Interviewer: What surface does this 75-residue minibinder cover on its target, an Lrp/AsnC ligand binding domain-containing protein from Paracoccaceae?

The target sequence is: MQTVFVQIRCKPGTTYDVAFNIVLKEIHAELYSTSGEYDLLVKLIIPEGEDIGRYINERLCDVPGIERTLTTLTFKAF

The starting design is: HSEVLITVEVDRKKERVTVRAFDTSGVLSEEIKDLAFRLAETFAFSDDLDMNVRQGNDANGTARLKIDVWPAGNQ

A model of the two together, with the target as the first chain:
Amino acid sequence: MQTVFVQIRCKPGTTYDVAFNIVLKEIHAELYSTSGEYDLLVKLIIPEGEDIGRYINERLCDVPGIERTLTTLTFKAF
Amino acid sequence: HSEVLITVEVDRKKERVTVRAFDTSGVLSEEIKDLAFRLAETFAFSDDLDMNVRQGNDANGTARLKIDVWPAGNQ
Repeated sequence: MQTVFVQIRCKPGTTYDVAFNIVLKEIHAELYSTSGEYDLLVKLIIPEGEDIGRYINERLCDVPGIERTLTTLTFKAF
Repeated sequence: HSEVLITVEVDRKKERVTVRAFDTSGVLSEEIKDLAFRLAETFAFSDDLDMNVRQGNDANGTARLKIDVWPAGNQ
């Protein structure tokens, strides 16, 4: 299992619609509203053997209202 | 602690993808570099891309790689 975090900046006025679509698609492990540069934080848990980039992109690319994303992958050293 | 971090920034308006990889050990493994390039290609908005790649070590010895991609001919 690989945990990744995606911060999402939404087009003004669309944050609830974006969040709602993510919930309906059931693609997240956790979803949070945030303040600052980004509007939403998504925690994804990616099954072993999946291509990380394809897994994320296939699930988010068709969600309308997303302007920018920042995906963070960390690798445990201990 | 050895820490490796990869970030992927996707800007849909500019059709630009920026991948950054960091390794506090001072060396990015071949596996991490390959993943960074594959991520840039996966999120890219076109099959025909322009690319800018920068790498080196910062003042603290952290290895860094930055990959920018965008559709060819786009500024």

Designer: It covers an exposed strand, the neighbouring helix and nearby loops. All structures and effects on binding described here come from computation, with nothing measured at the bench.

The binder's first strand pairs with the target's, as V4, I6, V8, V10 and the loop residue R12 make backbone hydrogen bonds to target F75, L73, T71, T69 and E67, respectively. On the binder's helix, I32 and L35 meet target F75, R38 forms a salt bridge with target D51, and T42 and F43 rest against the target helix.

Interviewer: What happens with T42Q and F43W in the binder's helix?

Designer: The variant greatly underperforms the starting design in silico. Originally, T42 lies against target G53 and R54, and F43 against target G53, I56 and N57. Glycine lets a partner approach closely, so larger side chains may not fit, but the variant has no reliable predicted pose to confirm that.

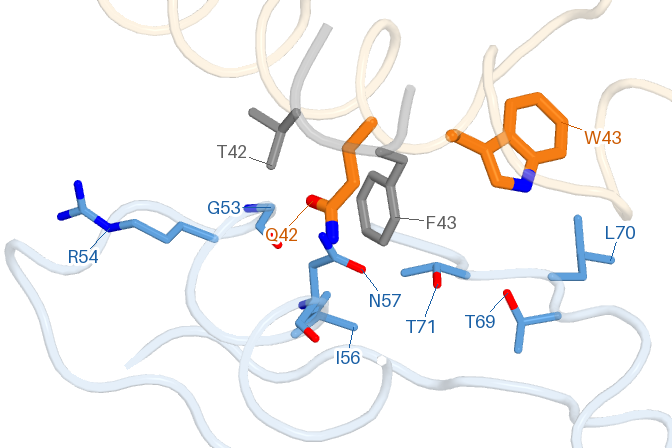
F43W and T42Q are overlaid on the earlier pose near target G53, R54, I56 and N57, with old side chains gray, new ones orange and target residues blue. The close-ups each come from a single predicted structure, whose polar contacts are dashed; the discussion ignores those that don't recur across predictions.

Interviewer: And I6F in the first strand, with L35V in the helix?

Designer: This also underperforms by a wide margin, and its placement is uncertain. Both original side chains touch target F75. Enlarging one and shortening the other may spoil the fit around that ring, even though both remain hydrophobic.

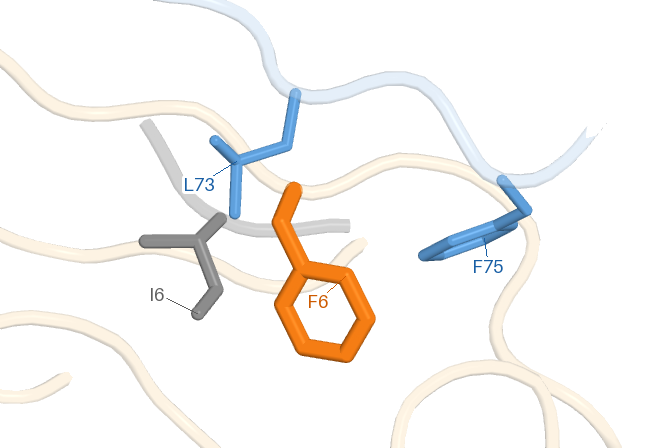
I6F is shown with target L73 and F75.

Interviewer: How do the binder mutations H1D, V10N, R12G and V69A fare?

Designer: They come out about level with the start, so they are not kept. R12 loses its hydrogen bonds to the backbone of target L60, C61 and V63, along with its packing, but N10 and G12 preserve the strand pairing. Binder D1 grazes target K76, binder E3 gains contact with target F78, and binder position 69 stays off the interface. Either the arginine side chain is dispensable or the other changes compensate.

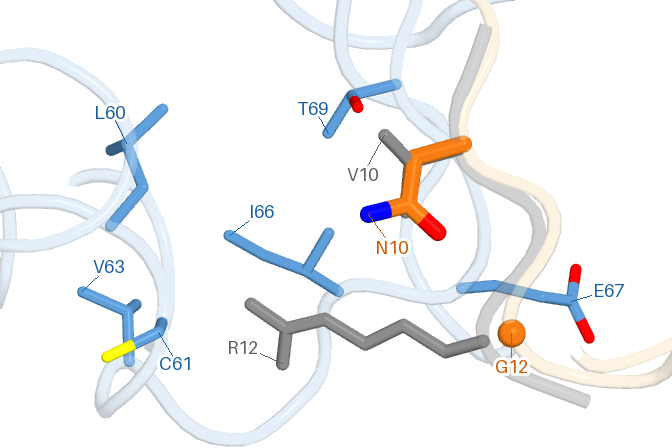
R12G and V10N appear beside target L60, C61, V63, I66, E67 and T69.

Interviewer: What about V10Y with F43Q?

Designer: That pair underperforms heavily in silico. Y10 keeps the backbone bond to target T69, but Q43 makes no lasting contact where phenylalanine covered target G53, I56 and N57. Losing that hydrophobic cover is a plausible cause, though the tyrosine may contribute.

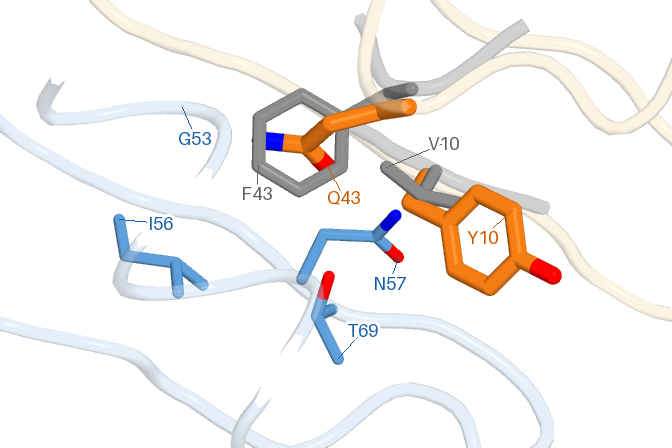
F43Q and V10Y are drawn with target G53, I56, N57 and T69.

Interviewer: Suppose I6P, R12G, R38I and L39A come together?

Designer: The variant falls far below the start, with no trustworthy pose. Proline lacks the amide hydrogen used in strand pairing, so it could disrupt the link from position 6 to target L73. Isoleucine also cannot replace R38's salt bridge to target D51, and the four effects cannot be separated.

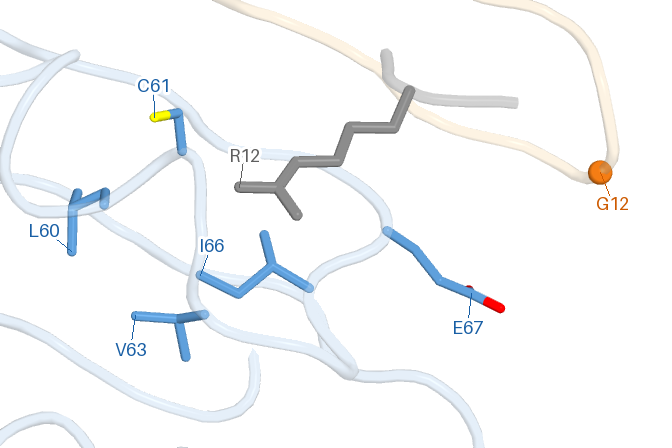
R12G is overlaid on the earlier pose beside target L60, C61, V63, I66 and E67.

Interviewer: What do D11N, R12A, K13M and R38F do?

Designer: They underperform markedly in silico. N11 rests on target R68 and F38 on target D51, but the salt bridges from K13 to target E67 and from R38 to D51 disappear, as do R12's side-chain contacts. Since an earlier variant tolerates losing R12, the wider loss of positive charge near these acidic residues may matter more.

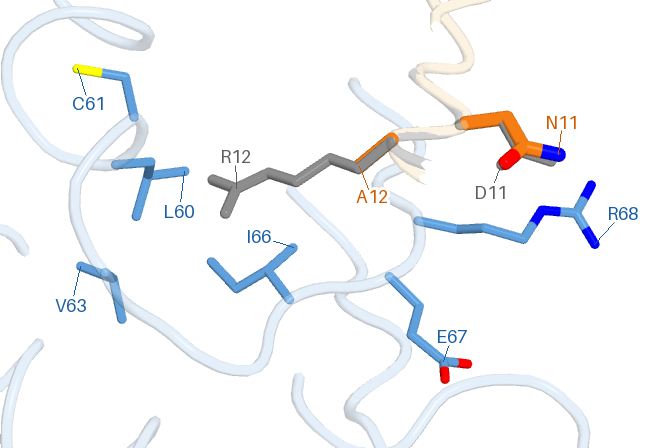
R12A and D11N are shown near target L60, C61, V63, I66, E67 and R68.

Interviewer: And V10I, D11P, K13Q and R38M?

Designer: This set underperforms severely, and no dependable complex emerges. The proline sits directly after position 10, which pairs with target T69, and may distort the strand. The charges that paired with target E67 and D51 are gone too.

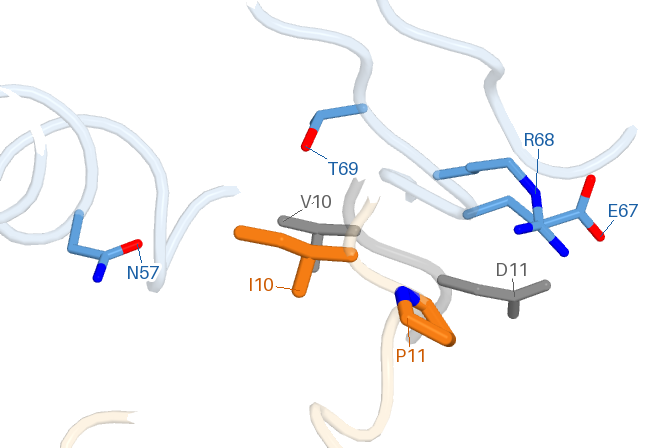
V10I and D11P appear with target N57, E67, R68 and T69.

Interviewer: How does a variant with T7I, E9L, I32V and R38K compare?

Designer: It underperforms the start in silico. Position 7 shifts from target T72 to L70, and the shorter V32 lets go of target F75. L9 gives up a salt bridge but lies against target R68 and L70, while K38 keeps the bridge to target D51. The lost contacts may outweigh the new ones.

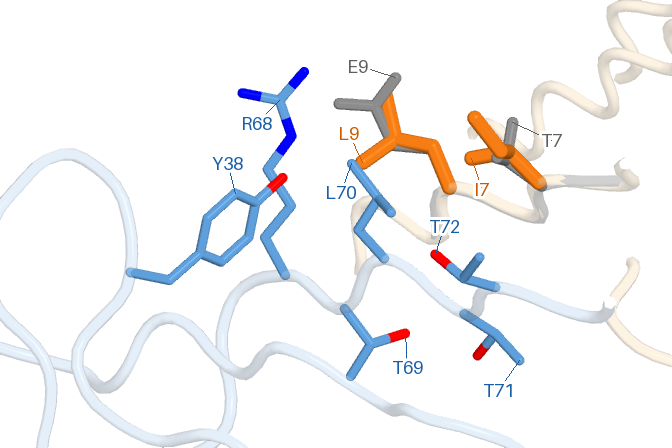
E9L and T7I are drawn beside target Y38, R68, L70 and T72.

Interviewer: What comes of H1M with V10Y?

Designer: It underperforms as well. M1 only brushes target K76, and Y10 retains its backbone bond to target T69. Despite added packing from binder I6 and L39, R12 loses contacts with target L60 and C61, and F43 with target N57. That suggests the bulky tyrosine disturbs its neighbours.

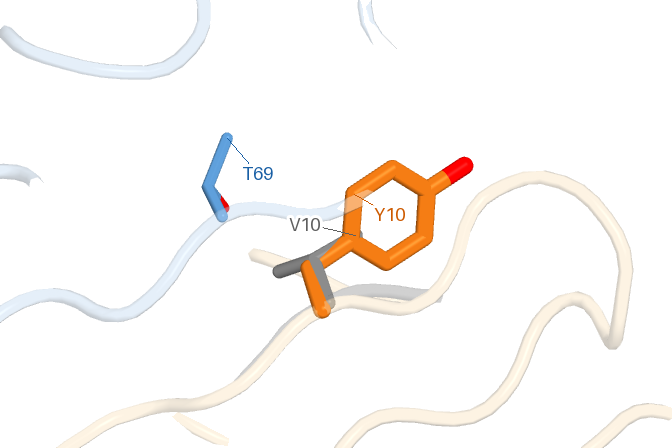
V10Y is shown opposite target T69.

Interviewer: And V4A paired with L35F?

Designer: In silico, it underperforms the start. V4 both touches target F75 and bonds to its backbone, whereas A4 hardly reaches it. F35 adds contact with target I52, apparently too little to make up for a loosened strand end.

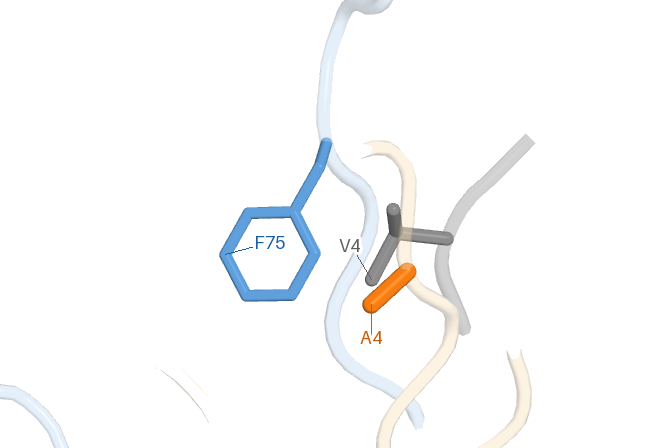
V4A appears next to target F75.

Interviewer: Where do I6T, D11L, L35Q and T42D leave the design?

Designer: Far behind the start, in a shifted pose. Binder V8 now pairs with target L73 instead of T71, taking over position 6's partner. Two hydrophobic side chains that met target F75 become polar, and D42 brings a negative charge close to target D51. Both changes could disfavor the original alignment.

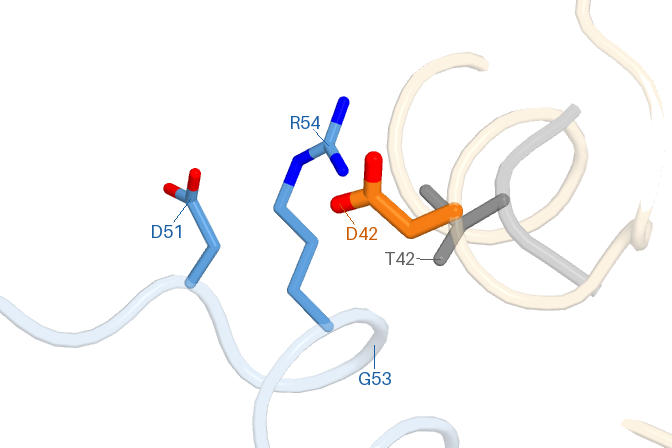
T42D is drawn with target D51, G53 and R54.

Interviewer: What about E9L in the first strand and F45N in a loop?

Designer: This variant outperforms the start in silico and becomes the best design so far, so both mutations carry forward. E9's salt bridge with target R68 gives way to leucine packing against target R68 and L70. Arginine has a long nonpolar stem, which, beside a leucine, could make a good hydrophobic seat. Position 45 has no persistent target contact before or after, but may act indirectly. E9L also appears in an earlier losing variant, so its company matters.

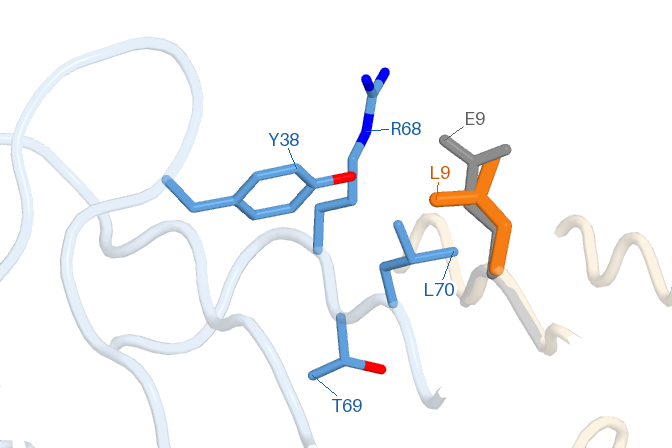
E9L is shown among target Y38, R68, T69 and L70.

Interviewer: From that design, what do T7S and V8L give?

Designer: They underperform the best design so far. S7 loses threonine's contact with target T72 and only skims target L70 and T71. L8 keeps its backbone bond to T71 and adds packing there. The smaller serine may be the cost, or leucine may suit the strand less than valine, whose branched shape favors sheets.

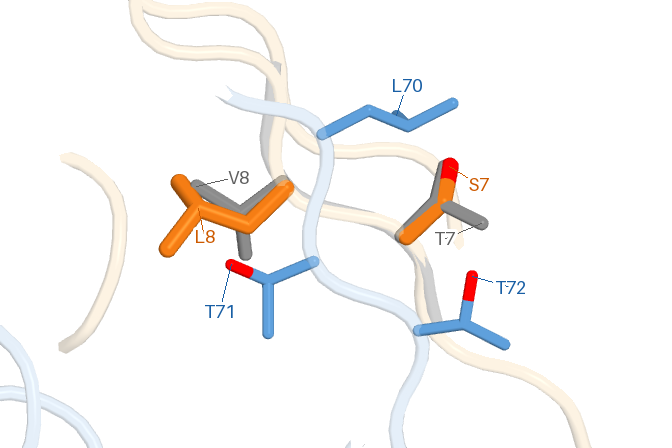
V8L and T7S appear beside target L70, T71 and T72.

Interviewer: And V8N with F43Q?

Designer: The variant underperforms by a large margin in silico. N8 still pairs with target T71, and Q43 hydrogen-bonds to the backbone of target G53, but position 43 no longer reaches target I56. A new polar bond seems a poor exchange for two hydrophobic side chains.

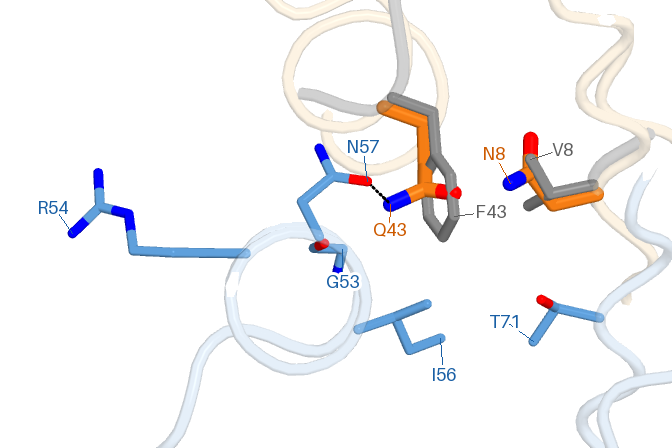
F43Q and V8N are drawn with target G53, R54, I56, N57 and T71.

Interviewer: How about V8W, L9F, K13M and L35K?

Designer: These underperform drastically, leaving the pose unresolved. Large rings replace V8, opposite target T71, and L9, against target R68 and L70, while a charge replaces the leucine beside target F75. Crowding and a buried lysine are possible explanations.

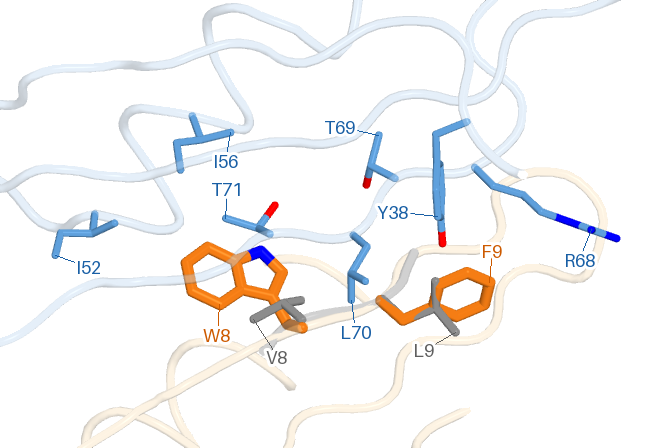
V8W and L9F are shown near target Y38, I52, I56, R68, L70 and T71.

Interviewer: What is the result of H1I and V8T?

Designer: The pair underperforms in silico. In the best design so far, H1 rests on target F78, whereas I1 merely grazes target A77. T8 preserves the backbone bond to target T71 and resembles valine in shape, but carries a hydroxyl. Either that polarity or the lost terminal contact could be responsible.

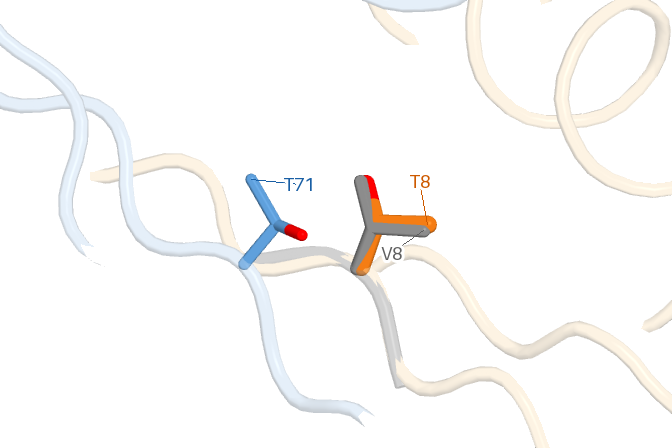
V8T appears opposite target T71.

Interviewer: And L9E, V10N, R12G and F43M together?

Designer: They strongly underperform the best design so far. E9 regains its salt bridge with target R68 but leaves target L70, and binder D11 loses its own bridge to R68. G12 no longer pairs with target E67, although N10 holds its backbone bond and M43 still covers target G53 and I56. V10N and R12G are tolerated in an earlier variant, which points to the other mutations or the combination.

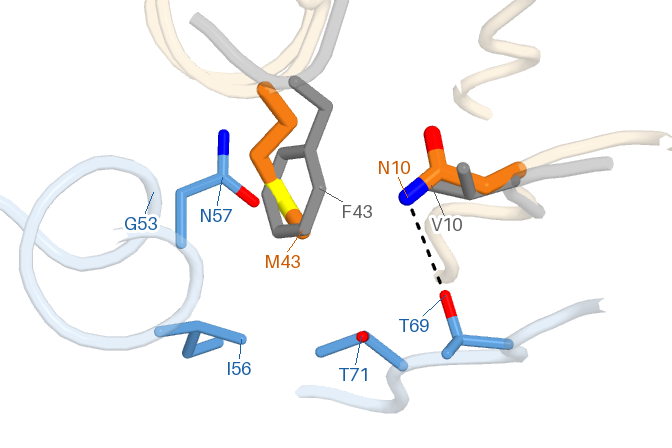
F43M and V10N are drawn beside target G53, I56, N57, T69 and T71.

Interviewer: What happens when the binder takes L5Q, E15R, T42S and K66R?

Designer: It outperforms the best design so far in silico, and all four mutations are kept. Like threonine, S42 touches target G53 and makes a backbone hydrogen bond to target N57, but it adds a hydrogen bond to target D51. Neighbouring F43 gains a backbone bond to N57 and packing against target T71. Binder Q5 only brushes the target, and R15 and R66 make no sustained contact. A smaller side chain settling against the helix is a plausible explanation, but no variant isolates it.

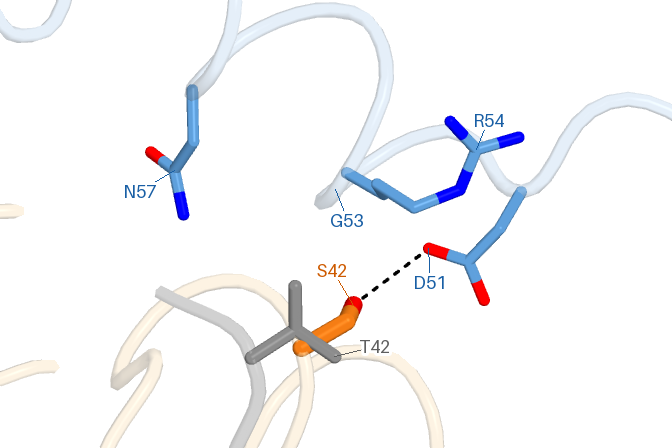
T42S is shown with target D51, G53, R54 and N57.

Interviewer: What about L35I, R38Y, L39F and F43Y, all in the helix?

Designer: This variant greatly underperforms in silico and cannot be placed with confidence. Beforehand, L35 meets target L73, L39 meets target I52 and L73, and F43 covers target G53, I56 and T71, while R38 has no stable partner. Extra aromatic bulk and a hydroxyl may overfill this closely packed face.

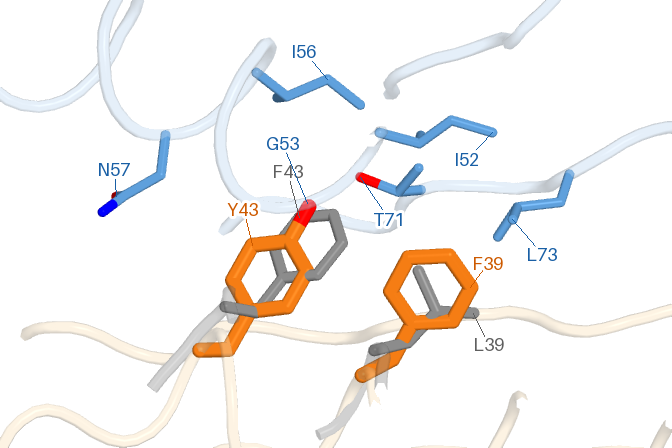
F43Y and L39F appear among target I52, G53, I56, N57, T71 and L73.

Interviewer: Which design is best overall?

Designer: The one carrying L5Q, E9L, E15R, T42S, F45N and K66R. It far outperforms the start in silico, and its interface is predicted with confidence.

Its sequence is: HSEVQITVLVDRKKRRVTVRAFDTSGVLSEEIKDLAFRLAESFANSDDLDMNVRQGNDANGTARLRIDVWPAGNQ

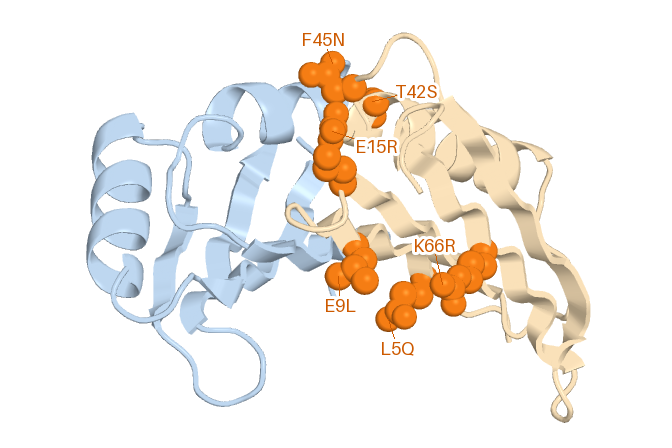
The whole final complex shows the target in pale blue and the binder in pale orange, with side chains that differ from the start as orange spheres.

Interviewer: So what does this target want from a binder?

Designer: The predictions favor an unbroken paired strand, with binder positions 6, 8, 10 and 12 bonded to the backbone of target L73, T71, T69 and E67. Along it, they favor valine at 4 and isoleucine at 6 against target F75, threonine at 7 against target T72, and a compact, nonpolar valine at 8. Leucine at 9 covers target R68 and L70, while aspartate at 11 pairs with R68's charge. Binder R12 reaches into the target loop, though it appears replaceable in at least one setting.

On the binder's helix, the favored pattern is aliphatic side chains at 32, 35 and 39 against target F75, L73 and I52, a small serine at 42 near target D51 and G53, and phenylalanine at 43 over target G53, I56 and T71.

Because the mutations come in groups, each preference is an inference. With that limit, the predictions argue against prolines in the pairing strand, large rings at 6, 8 or 10, polar replacements at 6, 8, 35 or 43, a negative charge beside target D51, and extra bulk where the two helices meet.